# Designing a minibinder for a Pirellulaceae leucine-rich repeat protein

The target is a leucine-rich repeat protein from Pirellulaceae.

Target sequence: MGDGFLAGVAMLKSSDCEIDGSWIDNVRDLPKLEMIELHGCKITSPEWSRTPSFPDIKYLVIQDSEIDPATSPFFDRFPGVEVADLGGTSISDMQLAEVVALPKLRVLNLSRQTLTIEKTTLILESSGLAYLYLHDSSVSDEALLRLSGHPSLQLLSLLGTDINQSTIDALSASCPNLEIQRSLPDQGPGNNGWRSLD

Starting binder: NIEKIAKKYGFSGNSTQFLKSIVEASDDDVTVEDAEEVFLEAFENLKEKADSASAYTYTDDGIIFNVIEFEAGGNKFELIIATKADDDR

The two are predicted to dock like this:
Amino acid sequence: MGDGFLAGVAMLKSSDCEIDGSWIDNVRDLPKLEMIELHGCKITSPEWSRTPSFPDIKYLVIQDSEIDPATSPFFDRFPGVEVADLGGTSISDMQLAEVVALPKLRVLNLSRQTLTIEKTTLILESSGLAYLYLHDSSVSDEALLRLSGHPSLQLLSLLGTDINQSTIDALSASCPNLEIQRSLPDQGPGNNGWRSLD
Amino acid sequence: NIEKIAKKYGFSGNSTQFLKSIVEASDDDVTVEDAEEVFLEAFENLKEKADSASAYTYTDDGIIFNVIEFEAGGNKFELIIATKADDDR
Repeated sequence: MGDGFLAGVAMLKSSDCEIDGSWIDNVRDLPKLEMIELHGCKITSPEWSRTPSFPDIKYLVIQDSEIDPATSPFFDRFPGVEVADLGGTSISDMQLAEVVALPKLRVLNLSRQTLTIEKTTLILESSGLAYLYLHDSSVSDEALLRLSGHPSLQLLSLLGTDINQSTIDALSASCPNLEIQRSLPDQGPGNNGWRSLD
Repeated sequence: NIEKIAKKYGFSGNSTQFLKSIVEASDDDVTVEDAEEVFLEAFENLKEKADSASAYTYTDDGIIFNVIEFEAGGNKFELIIATKADDDR
């Protein structure tokens, strides 16, 4: 049972590993986790759909990883997720549909990805999403314009994308509470350090 | 407030700063003693169940990080239990 007493913020990190039944078994008996961080991992277990859910996870970080489409459904194991960081982790349309269906999702990082019109159309369906990060992602002006009229989006970060100002102007007009960021604030010599950690 | 935390750090890749911000924003009434109790119990269990386990604690910006590094089933894990230091009243 991993659903006991909360003790501050409990986080589990794994790097460069396969996320399979053995990994799941080792995690199940840990204190109640609020955050999981995976870096450089492969999620290929065919038994994910039979795994008990992790309802207390609020922050799911899966960076620079591989999630085999055959593990679908995967994200419904984390029904409480508010922040999903999938930087550098390419996902299928089906997997993104699972992510945007998460009922508490507020923040989504899709940096270093290719975002098609199909994917931005799916993102529009996330009625609770407030913060979207697309740093260094490949996205066309047409695909980005699919976010026009998004009901809840408050911040769109486009650092390292090649989007025309006319597209930004159109999005701002259709989403008046939306802040669109294209660059880091100028911080001087030390500013470039945090960018390397995307 | 998770949105505020995300806006400030922009997923810069600094997970320590992200975790600090989460702990700072937490409204849990967990004391340092409660967190230490969970940490020590987890460490005792992992010393018995894992292939190897070691633990250490450090403080940064008023946040106590209780860390267990362990190996099990050919995988390496880092379990972190973070809480505000007692001197924040």

All structures and binding effects here are computed predictions, and none is an experimental finding.

## The binder's third strand and second helix

With F77→Y and T83→V, does the binder still hold the target as well as before? Yes, and it is predicted to hold better. Both swaps lie in the binder's third strand, which pairs with a target strand. F77 rests against target L12, W23 and N26, while Y77 keeps L12 and W23 and trades N26 for S14. Binder T83 has no steady contact, and V83 only grazes target G8. Farther away, binder Y9 gains a hydrogen bond to target D85.

Tyrosine's ring and hydroxyl may suit this partly oily, partly polar patch, but neither swap can be credited alone. Both carry forward into the parent, the running best on which each trial is built.

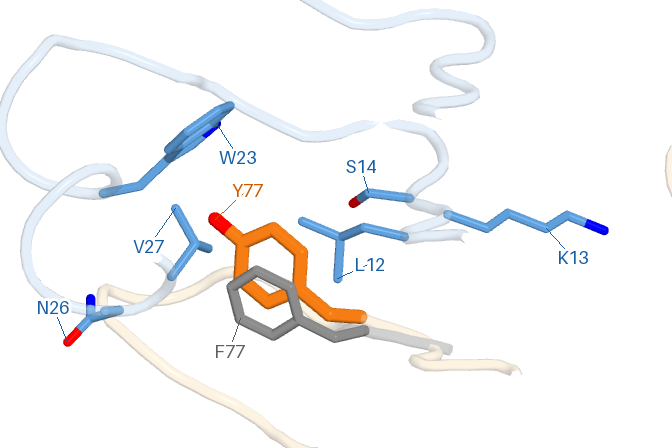
F77→Y near target L12, S14, W23 and N26, with the old side chain gray, the new one orange and target residues blue. The close-ups each come from a single predicted structure, whose polar contacts are dashed; the text counts only contacts that most of the models share.

Should F18→M be avoided? Not necessarily; it is neutral in the prediction. In the binder's second helix, F18 spans target M35, Y59 and V61, whereas M18 reaches only Y59. A flexible nonpolar chain apparently does enough here. The parent keeps F18.

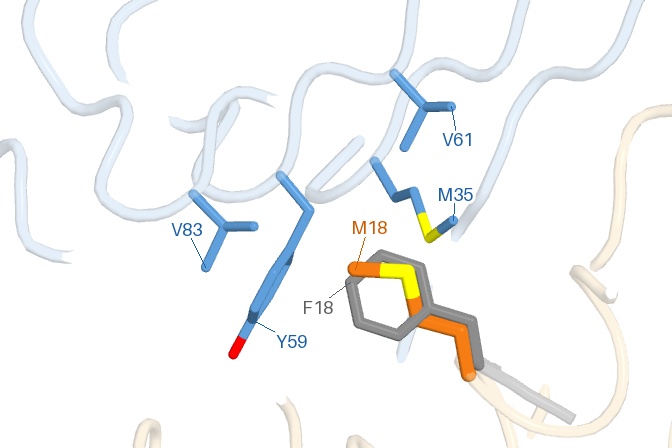
F18→M beside target M35, Y59 and V61.

How does binding shift, if at all, with G73→D? Predicted binding hardly moves. This binder loop glycine has no steady target contact, and aspartate adds a hydrogen bond to target N26. Such a bond may only replace one made with water. The parent is unchanged.

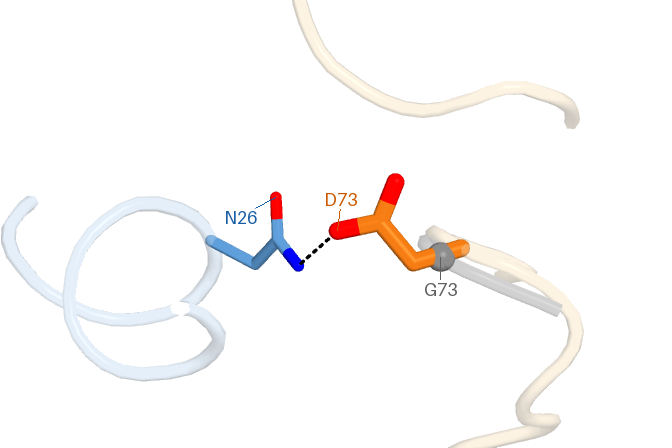
G73→D beside target N26.

Is Q17→V with A82→V a gain, a loss or a wash? A predicted loss. In the binder's second helix, V17 finds target W194, where glutamine had no steady partner. In the third strand, V82 keeps alanine's backbone hydrogen bond to target V9. But the binder shifts position: its I2 leaves target Y59 and V83, and its E3 loses a salt bridge to target R106. New hydrogen bonds to target E37 and D85 apparently do not compensate. Either valine could be responsible, and neither is kept.

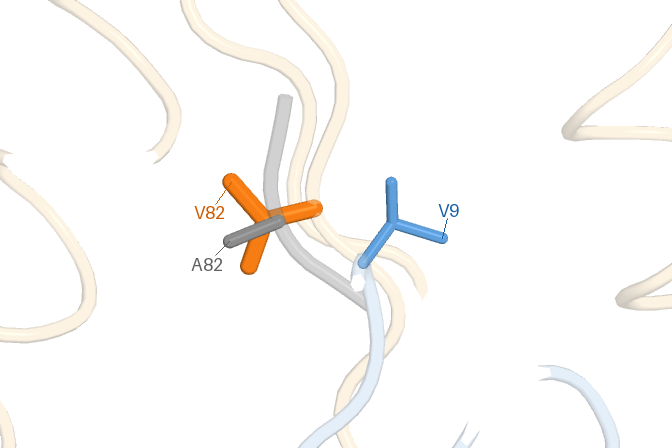
A82→V beside target V9.

## The first helix and the strand pairing

Does a variant with F11→L and I80→T hold on as well as the parent? Yes, about as well in the model. In the binder's first helix, F11 covers target V83, D85, V107, N109 and Y133, and the smaller leucine gives up V107 and Y133. In the third strand, T80 loses isoleucine's side-chain contact with target M11 but keeps the backbone hydrogen bond, which may matter more. The parent stays as it is.

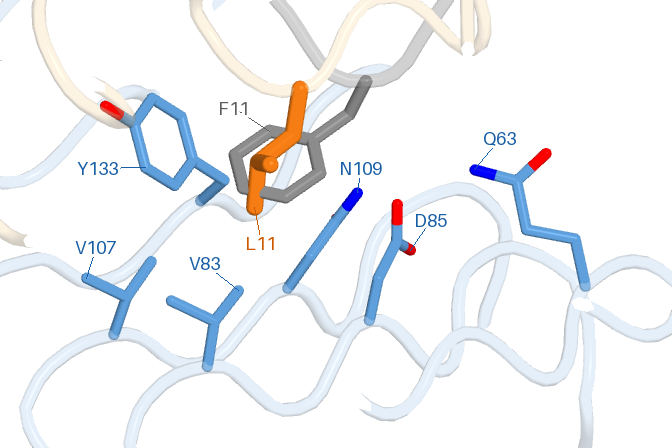
F11→L among target V83, D85, V107, N109 and Y133.

Is G10→M a swap to avoid? No, it boosts predicted binding. Glycine in the binder's first helix has no steady contact, while methionine reaches target D85, N109 and Y133. Its neighbor F11 leaves D85 and N109 and now lies against target Y133, H135 and L159. Binder K7 also settles against target Y131 and L155, letting go of D198.

The slim, flexible chain probably fits this surface well and lets the helix cover more of it. Methionine also favors a helix more than glycine does. M10 joins the parent.

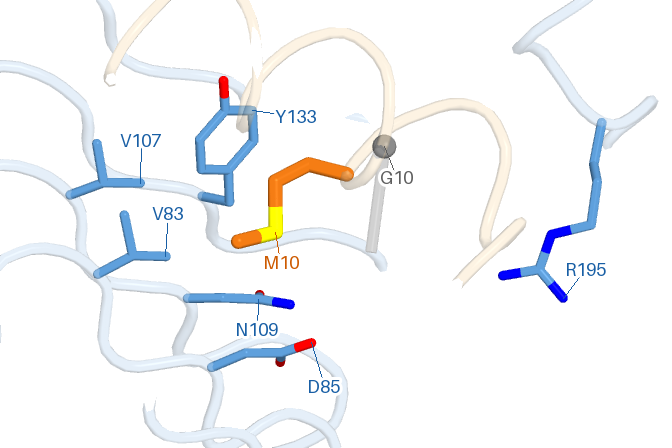
G10→M facing target D85, N109 and Y133.

Which way does K76→I move binding? Neither way, by the prediction. This residue in the binder's third strand hydrogen-bonds to target S14 through its backbone, and isoleucine does the same. Neither side chain makes a steady target contact, which likely explains why the charge is dispensable. K76 stays.

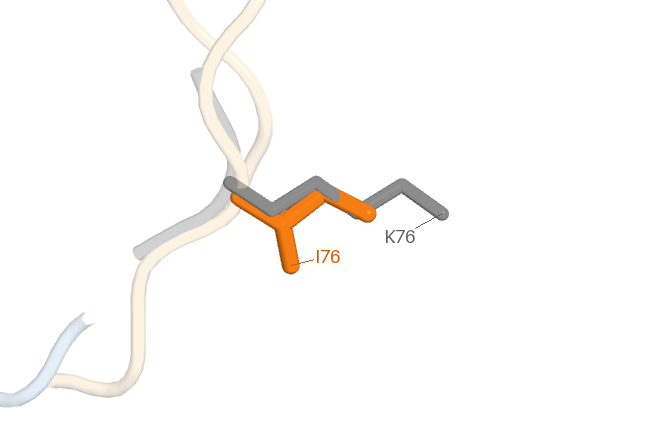
K76→I, with no target residue near enough to be drawn.

Gain, loss or wash for E3→D with K7→I? The model gives a loss. Both swaps shorten side chains in the binder's first helix. D3 keeps the salt bridge to target R106 and touches Y131, but loses glutamate's contact with V107 and its close fit against R106. I7 still meets target Y131 but no longer L155.

Long charged residues also offer nonpolar stems, so lost reach is a plausible cause, although the two swaps cannot be separated. The parent retains E3 and K7.

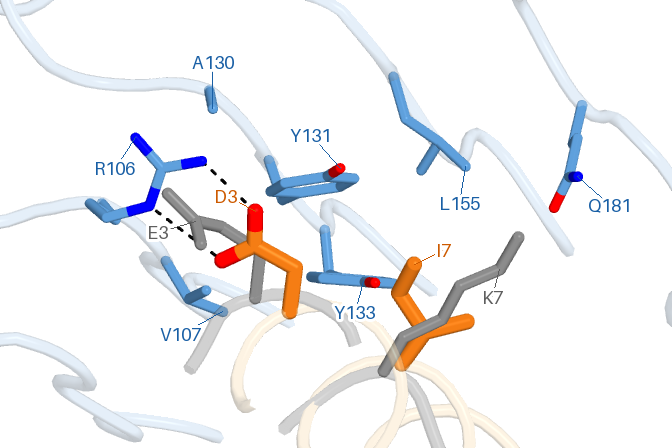
E3→D and K7→I near target R106, V107, Y131 and L155.

With F11→Q, does the binder keep its grip? Yes, its predicted grip is about the same. The parent's F11 lies against target Y133, H135 and L159, while the polar glutamine leaves them and meets target W194. With M10 in place, this ring seems to be optional. The swap is not adopted.

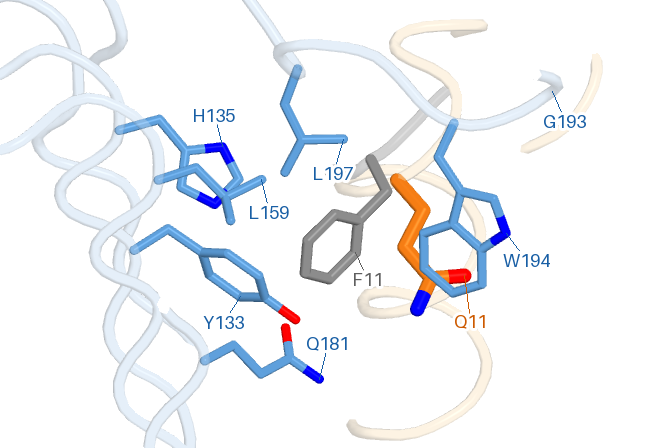
F11→Q near target Y133, H135, L159 and W194.

Should a designer steer clear of K76→R? Not necessarily, as the computed effect is neutral. Arginine preserves the positive charge and the binder's backbone hydrogen bond to target S14, and adds no contact. As with isoleucine, the side chain appears to matter little, and the parent keeps lysine.

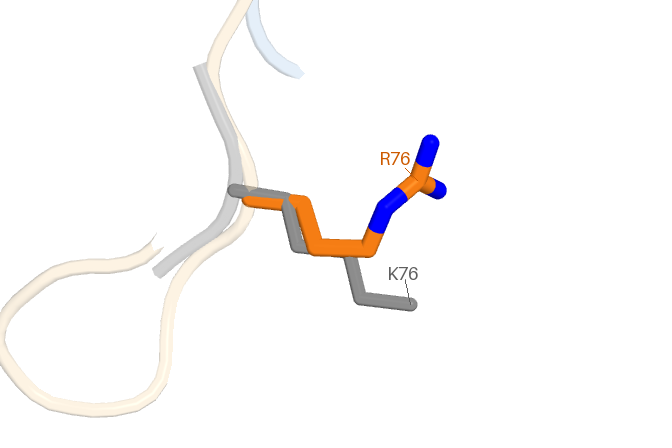
K76→R, with no target residue within drawing range.

How does binding respond to M10→F? It shifts downward in the prediction. Phenylalanine in the binder's first helix keeps methionine's contacts with target D85, N109 and Y133, and adds V83 and V107. The contacts alone therefore do not explain the drop. A rigid ring may adapt less easily than methionine, or shield the charged D85 from water at a cost. M10 stays.

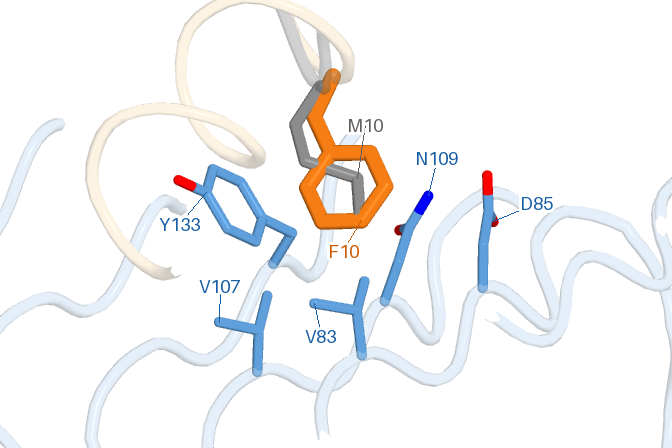
M10→F against target V83, D85, V107, N109 and Y133.

What about M10→H with G73→S: gain, loss or wash? A large predicted loss. Binder H10 touches and hydrogen-bonds to target Y133 but gives up D85 and N109. Binder F11 moves back onto those residues and away from H135 and L159, undoing the arrangement that came with methionine. In the binder loop, S73 has no steady contact, just like glycine.

Histidine is the likelier cause, since it is another rigid ring at position 10 and position 73 tolerated aspartate. This trial does not isolate it, however. Both swaps are discarded.

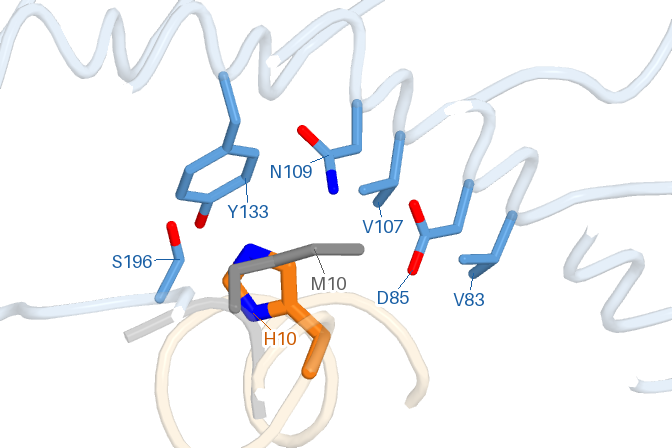
M10→H near target D85, N109 and Y133.

## The third helix and the margins of the interface

Does the V38→T variant hold the target as firmly as the parent? Yes, the model rates them about equally. In the binder's third helix, valine sits against target A7 and P31, and threonine keeps both contacts. The two have nearly the same branched shape, which may count for more here than polarity. V38 remains.

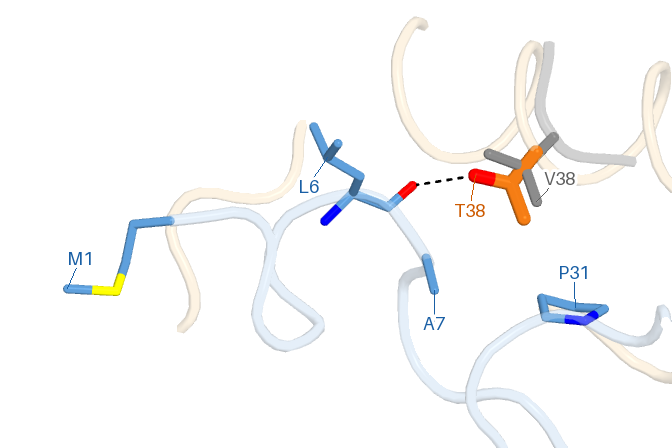
V38→T beside target A7 and P31.

Should I2→L with E37→Y be avoided? Not necessarily; together they leave predicted binding about level. In the binder's first helix, I2 touches target Y59 and V83, while L2 keeps V83 and exchanges Y59 for E82 and R106. In the third helix, Y37 reaches target M1, where glutamate had no steady partner. These contacts may be minor, or their effects may cancel. Neither swap carries forward.

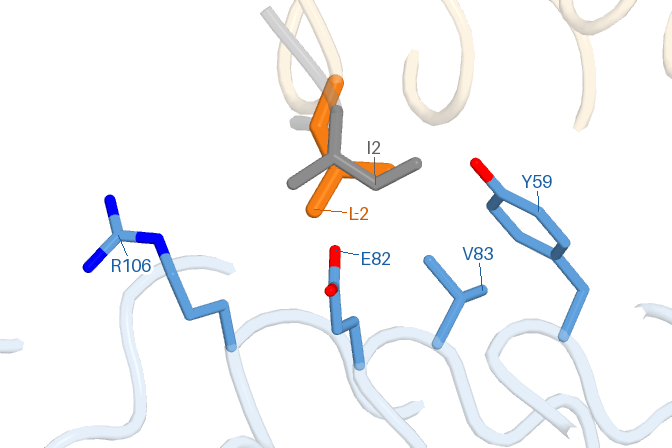
I2→L among target Y59, E82, V83 and R106.

Does binding shift with F11→L, this time alone and alongside M10? No appreciable shift is predicted. Binder L11 loses the ring's snug contact with target Y133, H135 and L159, and only brushes H135 and Q181. As with glutamine, leaving this patch seems to cost little. The parent keeps F11.

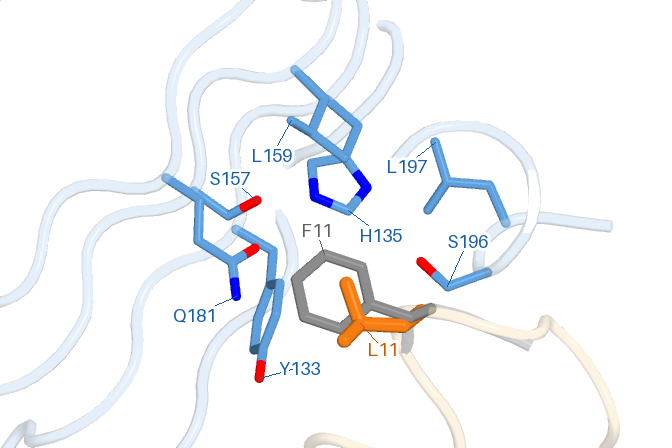
F11→L near target Y133, H135, L159 and Q181.

Do K76→L and E78→S make a gain, a loss or a wash? A predicted wash. In the binder's third strand, L76 keeps the backbone hydrogen bond to target S14, and S78 keeps the backbone pairing with target K13. Both charges disappear, which again suggests that this stretch relies on its main chain. The parent is unchanged.

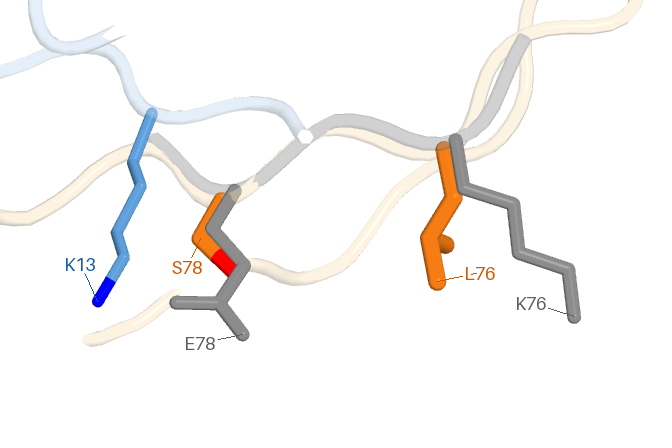
K76→L and E78→S, with target K13.

Does the F11→Y variant hold on as well as before? Yes, about equally well in the prediction. Binder Y11 keeps the ring contacts with target Y133, H135 and L159, and adds hydrogen bonds to S157 and Q181. These may merely repay the cost of taking polar groups out of water. F11 is retained.

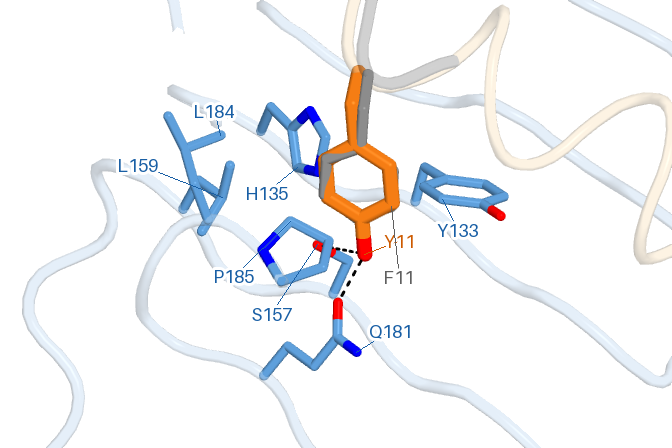
F11→Y among target Y133, H135, S157, L159 and Q181.

## What this target wants from a binder

The best design carries G10→M, F77→Y and T83→V. It is predicted to bind better than the starting binder, and its interface is modelled with confidence.

Final binder: NIEKIAKKYMFSGNSTQFLKSIVEASDDDVTVEDAEEVFLEAFENLKEKADSASAYTYTDDGIIFNVIEFEAGGNKYELIIAVKADDDR

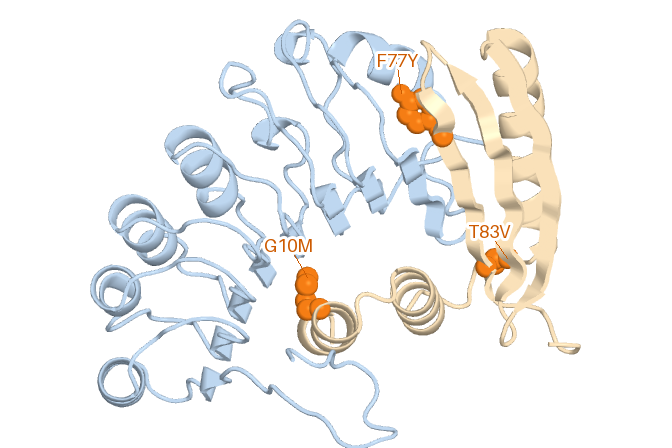
The whole final complex, with the target pale blue, the binder pale orange and side chains that differ from the start as orange spheres.

The predictions favor a first helix with a flexible, nonpolar methionine at binder position 10, lying over target D85, N109 and Y133. They also favor the long side chains of binder E3 and K7, which reach target R106, V107, Y131 and L155.

Opposite target V9, M11, K13 and S14, the models favor a binder strand that supplies backbone hydrogen bonds through positions 82, 80, 78 and 76. Y77, against target L12 and S14, is favored together with V83. Between these regions, nonpolar binder residues at 2, 18 and 22 meet target Y59 and nearby side chains, though position 22 is never varied.

Binder positions 11 and 76 accept varied chemistry with little predicted change, and extra hydrogen bonds from positions 11 and 73 bring no clear gain. The predictions argue against rings at position 10, most directly phenylalanine, against shortening E3 and K7 together, and against pairing valines at 17 and 82.